# Designing a minibinder against an SRPBCC domain-containing protein

A binding site rich in polar groups poses a chemical problem: a binder must repay the cost of stripping water from them. This site, on an SRPBCC domain-containing protein from Betaproteobacteria, mixes acidic, basic and amide side chains with aromatic rings and valines. All structures and outcomes below came from a structural model and remain plausible but unverified predictions.

Target sequence: MTTAPLIVTRSLVSGAPRAALWSVLTEPRHLRQWMQVVPAFPDERPLQAGSLVEWRDVAGQPYLLGRVTRFEPQHRWVMTLHDRSWPRQPEADEVTYGFALSEMADGVRIDFRLGDLAIDPQGQGWHDSYAHSQELERIARLAQALASGPTAQE

Starting binder, 88 residues: GKLKKKIEELLEAFEKDEYDDPDEFFRNFQKSVSEGISKEELKEEIKENKEEIKELIKEVQEEIKKGKSKKYYSELLAYFLRLLRQLN

Predicted structure:
Amino acid sequence: MTTAPLIVTRSLVSGAPRAALWSVLTEPRHLRQWMQVVPAFPDERPLQAGSLVEWRDVAGQPYLLGRVTRFEPQHRWVMTLHDRSWPRQPEADEVTYGFALSEMADGVRIDFRLGDLAIDPQGQGWHDSYAHSQELERIARLAQALASGPTAQE
Amino acid sequence: GKLKKKIEELLEAFEKDEYDDPDEFFRNFQKSVSEGISKEELKEEIKENKEEIKELIKEVQEEIKKGKSKKYYSELLAYFLRLLRQLN
């Protein structure tokens, strides 16, 4: 028997350039500013295929591992998740966290997806949290600032 | 205990909107907790307050469902969920 899926999908159209949005979506210095829960990064390199990140609890113990399994530069990345608290090993790509960029006539649409969280005993809580997160708004704001200021120069 | 007192302070500040930058607010709160409570003490206090934390999660979820949620209820909910994660 399958349980009802717990999937968050959200989108937002930004006036920022695609390149600025992509920088914000992939560089650890930006990820730390917009992610609702910030993982540890192994270095400061932008995310790429195979990148590994690790979320730690308030006591510093790792509980959630993320691996970038789909990476389309300037277009999309998807990270698979495995939380040590889950009662079983997830199937490949069962729980993903990801973002995609699509050109629109008057901006760039940012698409966010998280799930399926049904495997997590607290999945409803996490779903409700991320369904109302500020991540997309922060991404758009940071990208606009990056594109608009003197710091956009080399 | 120390954790319960800090949670009460967090909720009071949150209700009064006494912050300009919520990311900085929650980061400073987490730092305050880690500096004031050892890792072992923290786990024990989470166990002692487990049911109260679960009730807070339920209350925040109910506020979100009402549609009159404060802008940062998502982050508050995530924080409580992370506290309980330490028991697994």

The helical binder met the target mainly through helix 4. Each variant was built on, and compared with, the best design so far, called the reference. All changes were in the binder.

## 1. R85F

Binder R85, on helix 4, formed salt bridges with target D83 and D120, hydrogen-bonded to target S85 and Q122, and lay against target Y63. On this prediction, R85F would make binding much weaker. No reliable pose emerged, probably because a phenyl ring cannot compensate the acidic side chains.

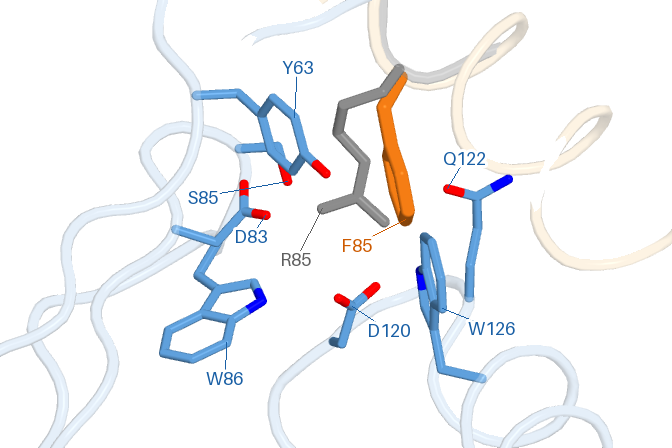
R85F laid onto the reference pose near target Y63, D83 and D120, with the old side chain gray, the new one orange and target residues blue. Only one of the repeated predictions is pictured each time, with dashes for its possible hydrogen bonds; the description keeps to bonds found in a majority of the models.

## 2. R82W

Binder R82, on helix 4, touched target V37 and W126 and hydrogen-bonded to the backbone of target R56. The thing to know about R82W is that it strengthened the predicted interaction. Tryptophan exchanged those contacts for packing against target V58, whose backbone also gained a hydrogen bond from binder Q86. Covering that valine with a broad nonpolar ring may explain the gain. This variant became the reference.

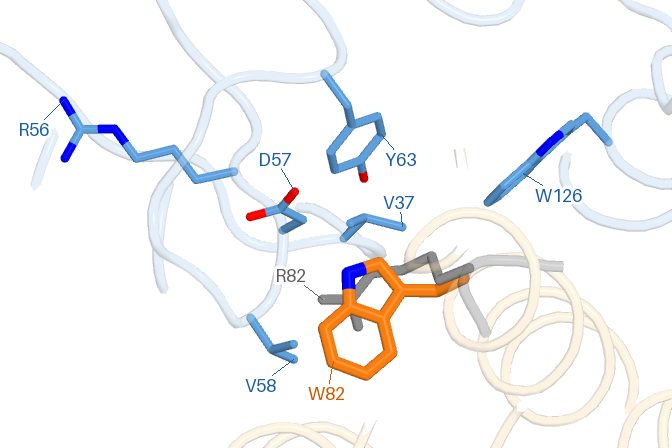
R82W among target V37, R56, V58 and W126.

## 3. D23E/Q61N/K71I

Binder D23 (helix 2) paired with target R138 and R141, Q61 (helix 3) hydrogen-bonded to target D128, and K71 (helix 4) touched target Q134. With these changes, modelled binding worsened. E23 and N61 preserved the polar links, while I71 lost steady contact. The changes came together, so none could be blamed alone.

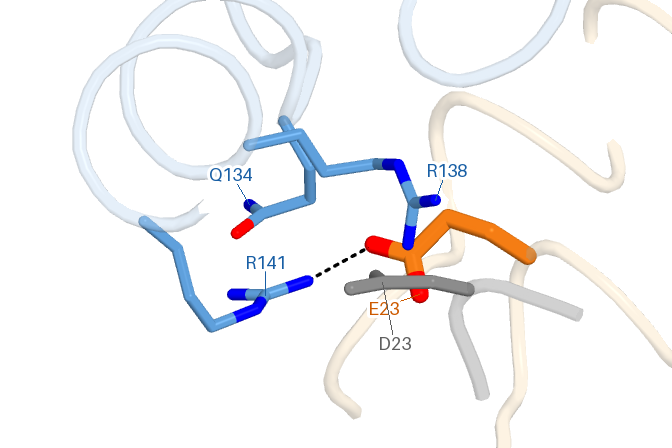
D23E beside target Q134, R138 and R141.

## 4. Q61M/E75R/L84F

Binder Q61 bonded to target D128; on helix 4, E75 formed a salt bridge with target R138 and L84 grazed target Q122. These changes, placed in the reference, shifted predicted binding very unfavorably. Neither M61 nor F84 held a steady contact, and R75 put positive charge beside target R138. Repulsion and the lost hydrogen bond plausibly both contributed.

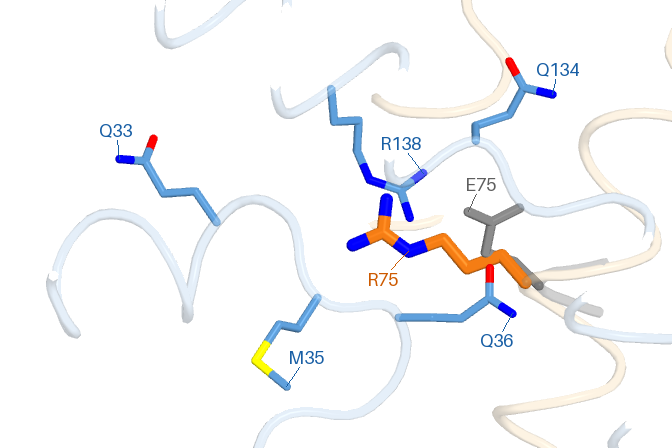
E75R near target Q36 and R138.

## 5. L81V

Binder L81, on helix 4, nestled against target Q122, G125 and W126. The L81V variant was predicted to bind worse. Valine reached the same residues, but binder R85 lost its salt bridge to target D120. The shorter, branched side chain may have filled the space less well and disturbed its neighbor.

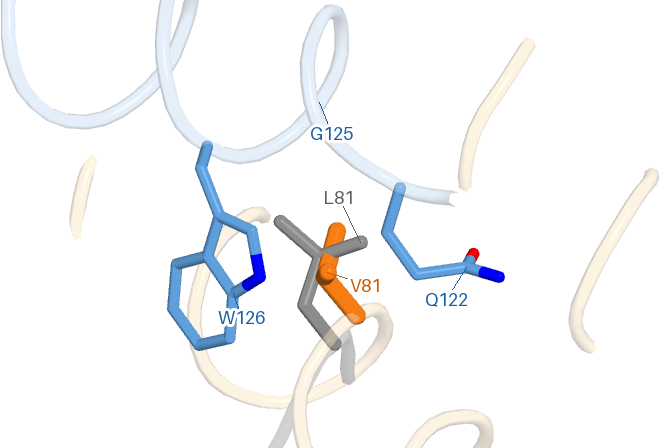
L81V against target Q122, G125 and W126.

## 6. Y72L/S74K/R85V

On helix 4, binder Y72 touched target Q134, S74 sat against target S129 and H132 while hydrogen-bonding to target Q36, and R85 bridged target D83 and D120. On this prediction, the combination would make binding far weaker. The model could not place the binder reliably. Losing the charge at 85 was a likely cause, although lysine may also have crowded position 74.

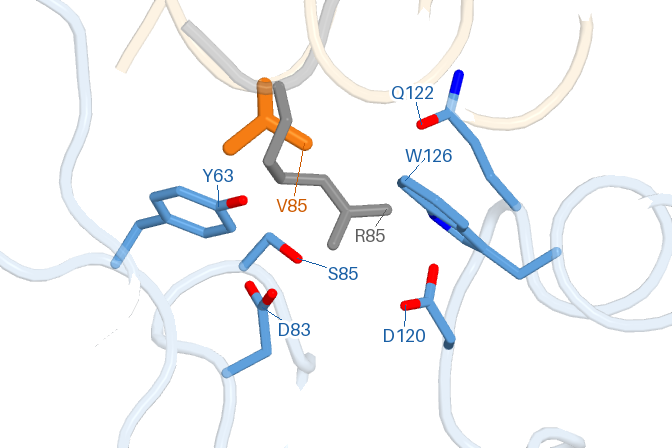
R85V laid onto the reference pose near target D83 and D120.

## 7. L77Q

Binder L77, on helix 4, rested on target D128 and S129. This change weakened the computed interaction. Glutamine kept only the contact with target S129 and gained no hydrogen bond. Leucine's shape apparently suited this surface: even polar residues offer carbon atoms to pack against.

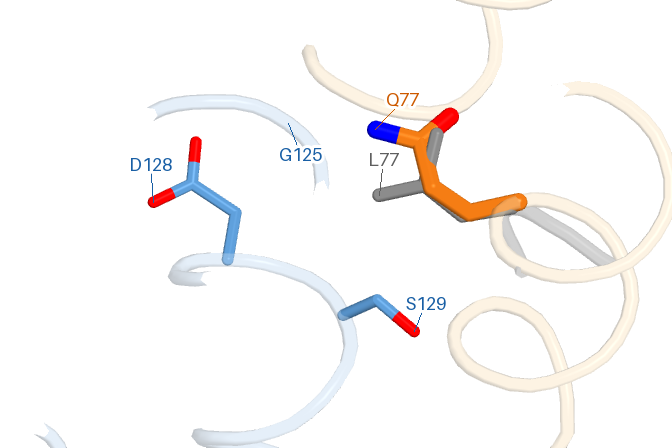
L77Q beside target G125, D128 and S129.

## 8. L81D/R85A/Q86Y

Binder L81 lay against target W126, R85 paired with target D83 and D120, and Q86, late in helix 4, touched target D57 and bonded to the backbone of target V58. The modelled consequence was much poorer binding. No dependable pose was found. Removing a positive charge while adding a negative one nearby probably suited the acidic patch badly.

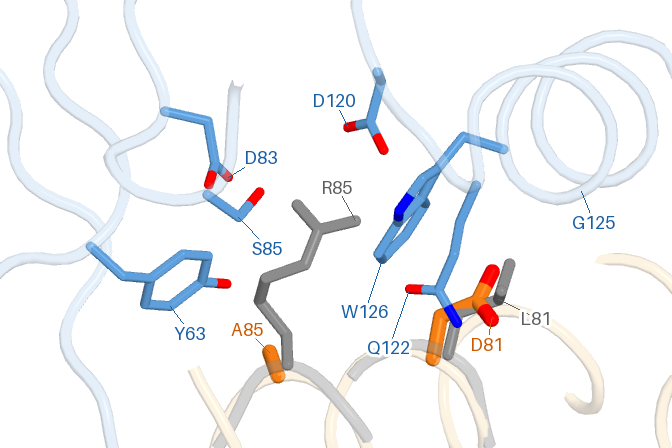
R85A and L81D laid onto the reference pose near target D83, D120 and W126.

## 9. Y72P/E75D/L77Y

Binder Y72 touched target Q134, E75 met target Q36 and R138, and L77 covered target D128 and S129. Placed in the reference, this set shifted predicted binding sharply for the worse. P72 only brushed target R138, D75 kept the salt bridge but lost target Q36, and Y77 added contact with target G125. Proline, lacking a backbone amide hydrogen, may have distorted helix 4.

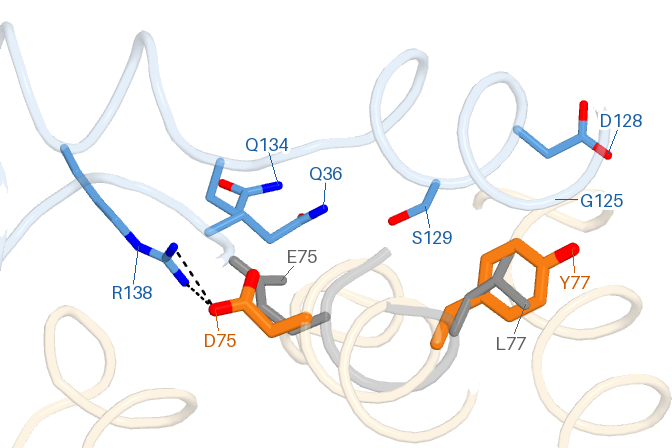
L77Y and E75D near target G125, D128, S129 and R138.

## 10. R27M/L42E/Q61G

Binder R27 (helix 2) touched target V38 and bonded to the backbone of target Q33; on helix 3, L42 met target V58 and Q61 bonded to target D128. This variant was expected to bind worse. M27 and G61 made no steady contact, and E42 scarcely reached the valine. Lost hydrogen bonds and thinner nonpolar cover could both have mattered.

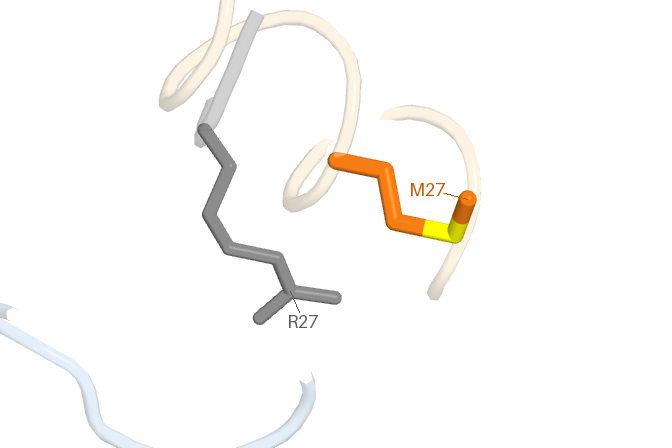
R27M, with the old binder laid onto the new pose and no target residue close enough to draw.

## 11. D23Q/R27K/E75R

Binder D23 paired with target R138 and R141, E75 with target R138, and R27 contacted target Q33 and V38. On this prediction, the changes would make binding weaker. Q23 turned to target Q33, K27 lost steady contact, and R75 bonded to the backbone of target M35 and Q36 while sitting near target R138. The new hydrogen bonds apparently could not replace charge complementarity.

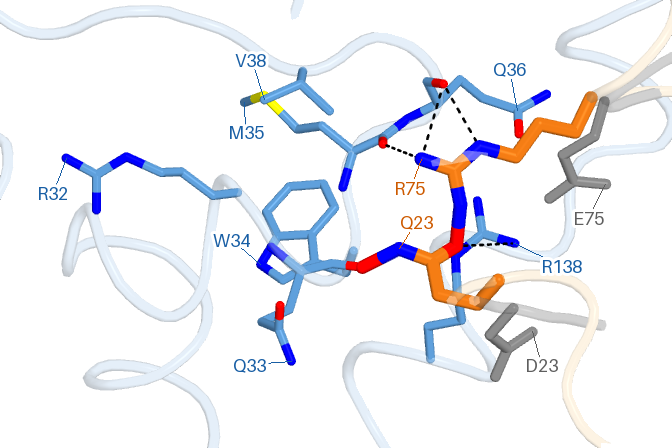
D23Q and E75R near target Q33, M35, Q36 and R138.

## 12. K71L/Y72Q/L77V

Binder K71 and Y72 both touched target Q134, and L77 lay on target D128 and S129. Together these changes greatly weakened the predicted interaction. L71 held its contact, but Q72 lost target Q134 and V77 lost target D128. Binder R85 also parted from target D120, suggesting that smaller side chains altered how helix 4 was seated.

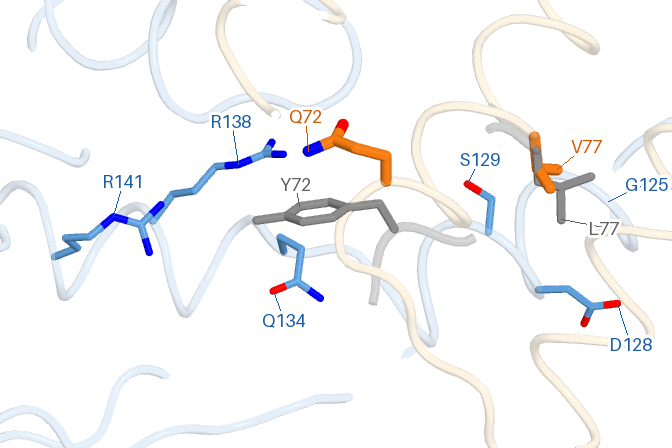
L77V and Y72Q near target D128, S129, Q134 and R138.

## 13. Q30E/Q61A/I64N

Binder Q30 (helix 2) had no steady target contact; on helix 3, Q61 bonded to target D128 and I64 leaned on target H132. Modelled binding worsened greatly. With no trustworthy pose, the cause remained uncertain, though helix 3 had given up both a hydrogen-bond donor and a nonpolar side chain.

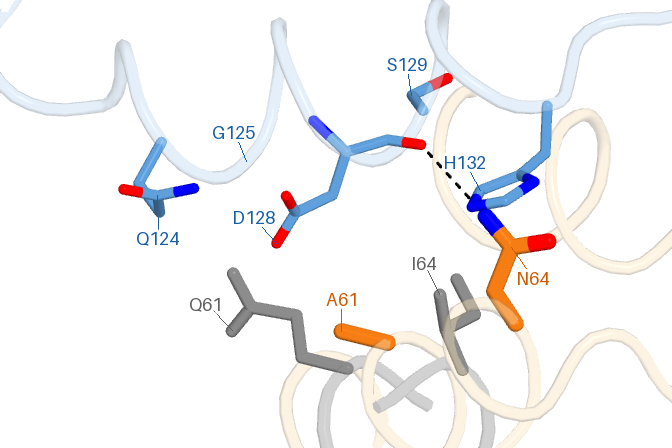
I64N and Q61A near target D128 and H132.

## 14. F29L/K39P/S74A

Binder F29 (helix 2) made no steady target contact, K39 (helix 3) touched target V58 and A59, and S74 hydrogen-bonded to target Q36, S129 and H132. Placed in the reference, these changes shifted predicted binding favorably. L29 stayed off the target and P39 kept lysine's partners. A74 retained its backbone bond to target S129 and fitted against target H132 and S133. The serine hydroxyl thus seemed dispensable, though no single change could be credited. This variant became the reference.

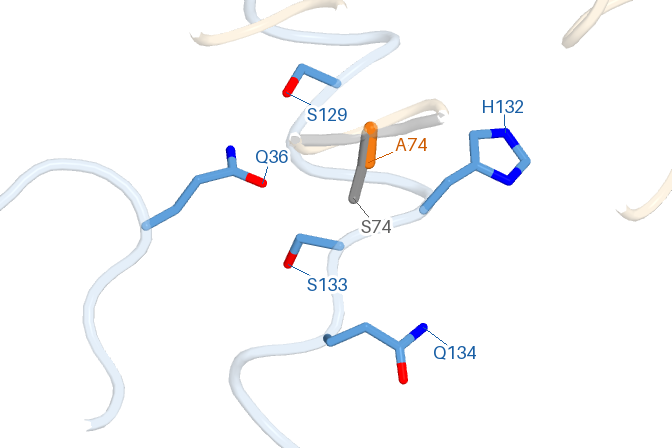
S74A beside target Q36, S129, H132 and S133.

## 15. F14I/K71A/R85K

Binder F14 (helix 1) had no steady target contact, K71 touched target Q134, and R85 paired with target D83 and D120. This variant was predicted to bind better. I14 remained off the target and A71 still met target Q134. K85 kept the salt bridges, hydrogen-bonded to target S85 and lay against target Y63 and W126. Binder P22, F26 and K70 gained contacts too. Lysine apparently supplied the needed charge, but its share of the gain was not isolated. This variant became the reference.

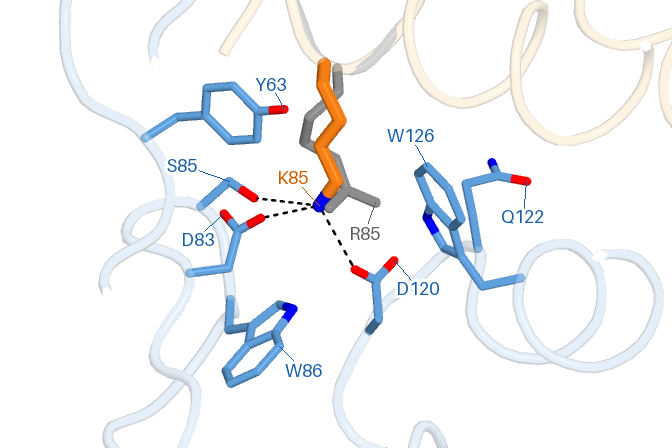
R85K among target Y63, D83, S85, D120 and W126.

## 16. K85Q

Binder K85 bridged target D83 and D120 and bonded to target S85. On this prediction, K85Q would make binding much weaker. Glutamine held no steady contact, the pose shifted, and helix 2 lost contacts with target Q36, Q134 and R138. Since glutamine is polar but neutral, charge itself probably anchored this position.

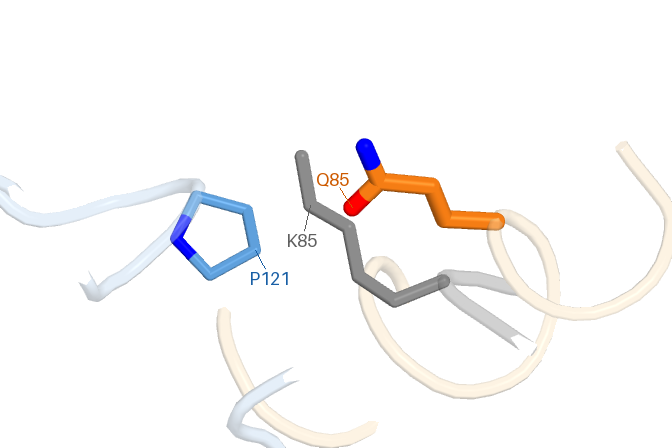
K85Q near target P121, with the old binder laid onto the new pose.

## 17. P39W/A78N/N88Y

Binder P39 touched target V58 and A59, A78 (helix 4) met target Q36, and the terminal N88 rested on target S85. These changes weakened the computed interaction. Each new residue kept those partners, and Y88 added a backbone hydrogen bond to target R84, but binder K43 lost its salt bridge to target D57. The contacts did not clearly explain the decline.

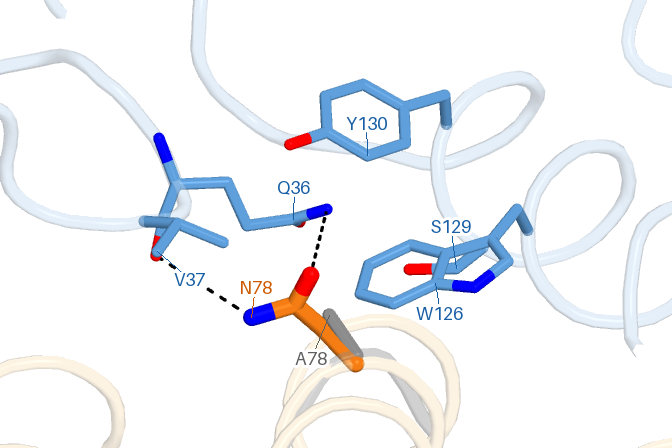
A78N near target Q36, V37 and W126.

## What this target wants from a binder

The best design was variant 15, carrying F14I/F29L/K39P/K71A/S74A/R82W/R85K. Its interface was modelled with confidence, and it was predicted to bind far better than the starting design.

Final sequence: GKLKKKIEELLEAIEKDEYDDPDEFFRNLQKSVSEGISPEELKEEIKENKEEIKELIKEVQEEIKKGKSKAYYAELLAYFLWLLKQLN

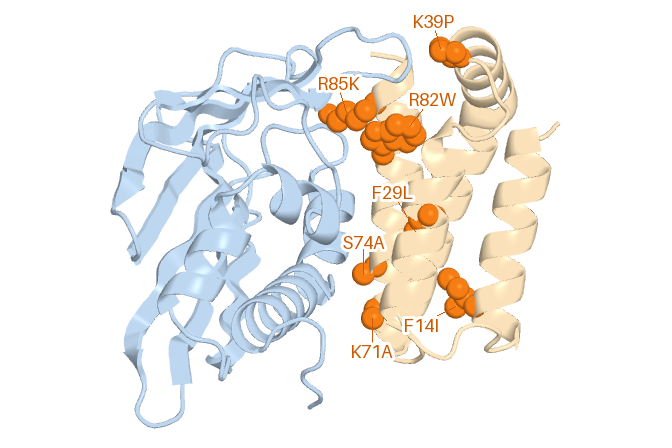
The final complex, with the target pale blue, the binder pale orange and side chains that differ from the start as orange spheres.

Above all, the predictions favored lysine or arginine at binder position 85, facing target D83 and D120; every variant with a neutral residue there fared far worse. They also favored leucine at binder 77 and 81, along the target helix spanning G125 to S129, and tryptophan at binder 82 against target V58, which binder P39 and L42 also covered.

Evidence from combined changes was less direct. It favored acidic residues at binder 23 and 75, opposite target R138 and R141, and a small residue at binder 74. It also supported keeping binder Q61 against target D128, I64 against target H132, and Y72 on helix 4.

The predictions argued against shortening either helix 4 leucine, making position 77 polar, and placing positive charge beside target R138 or negative charge at binder 81.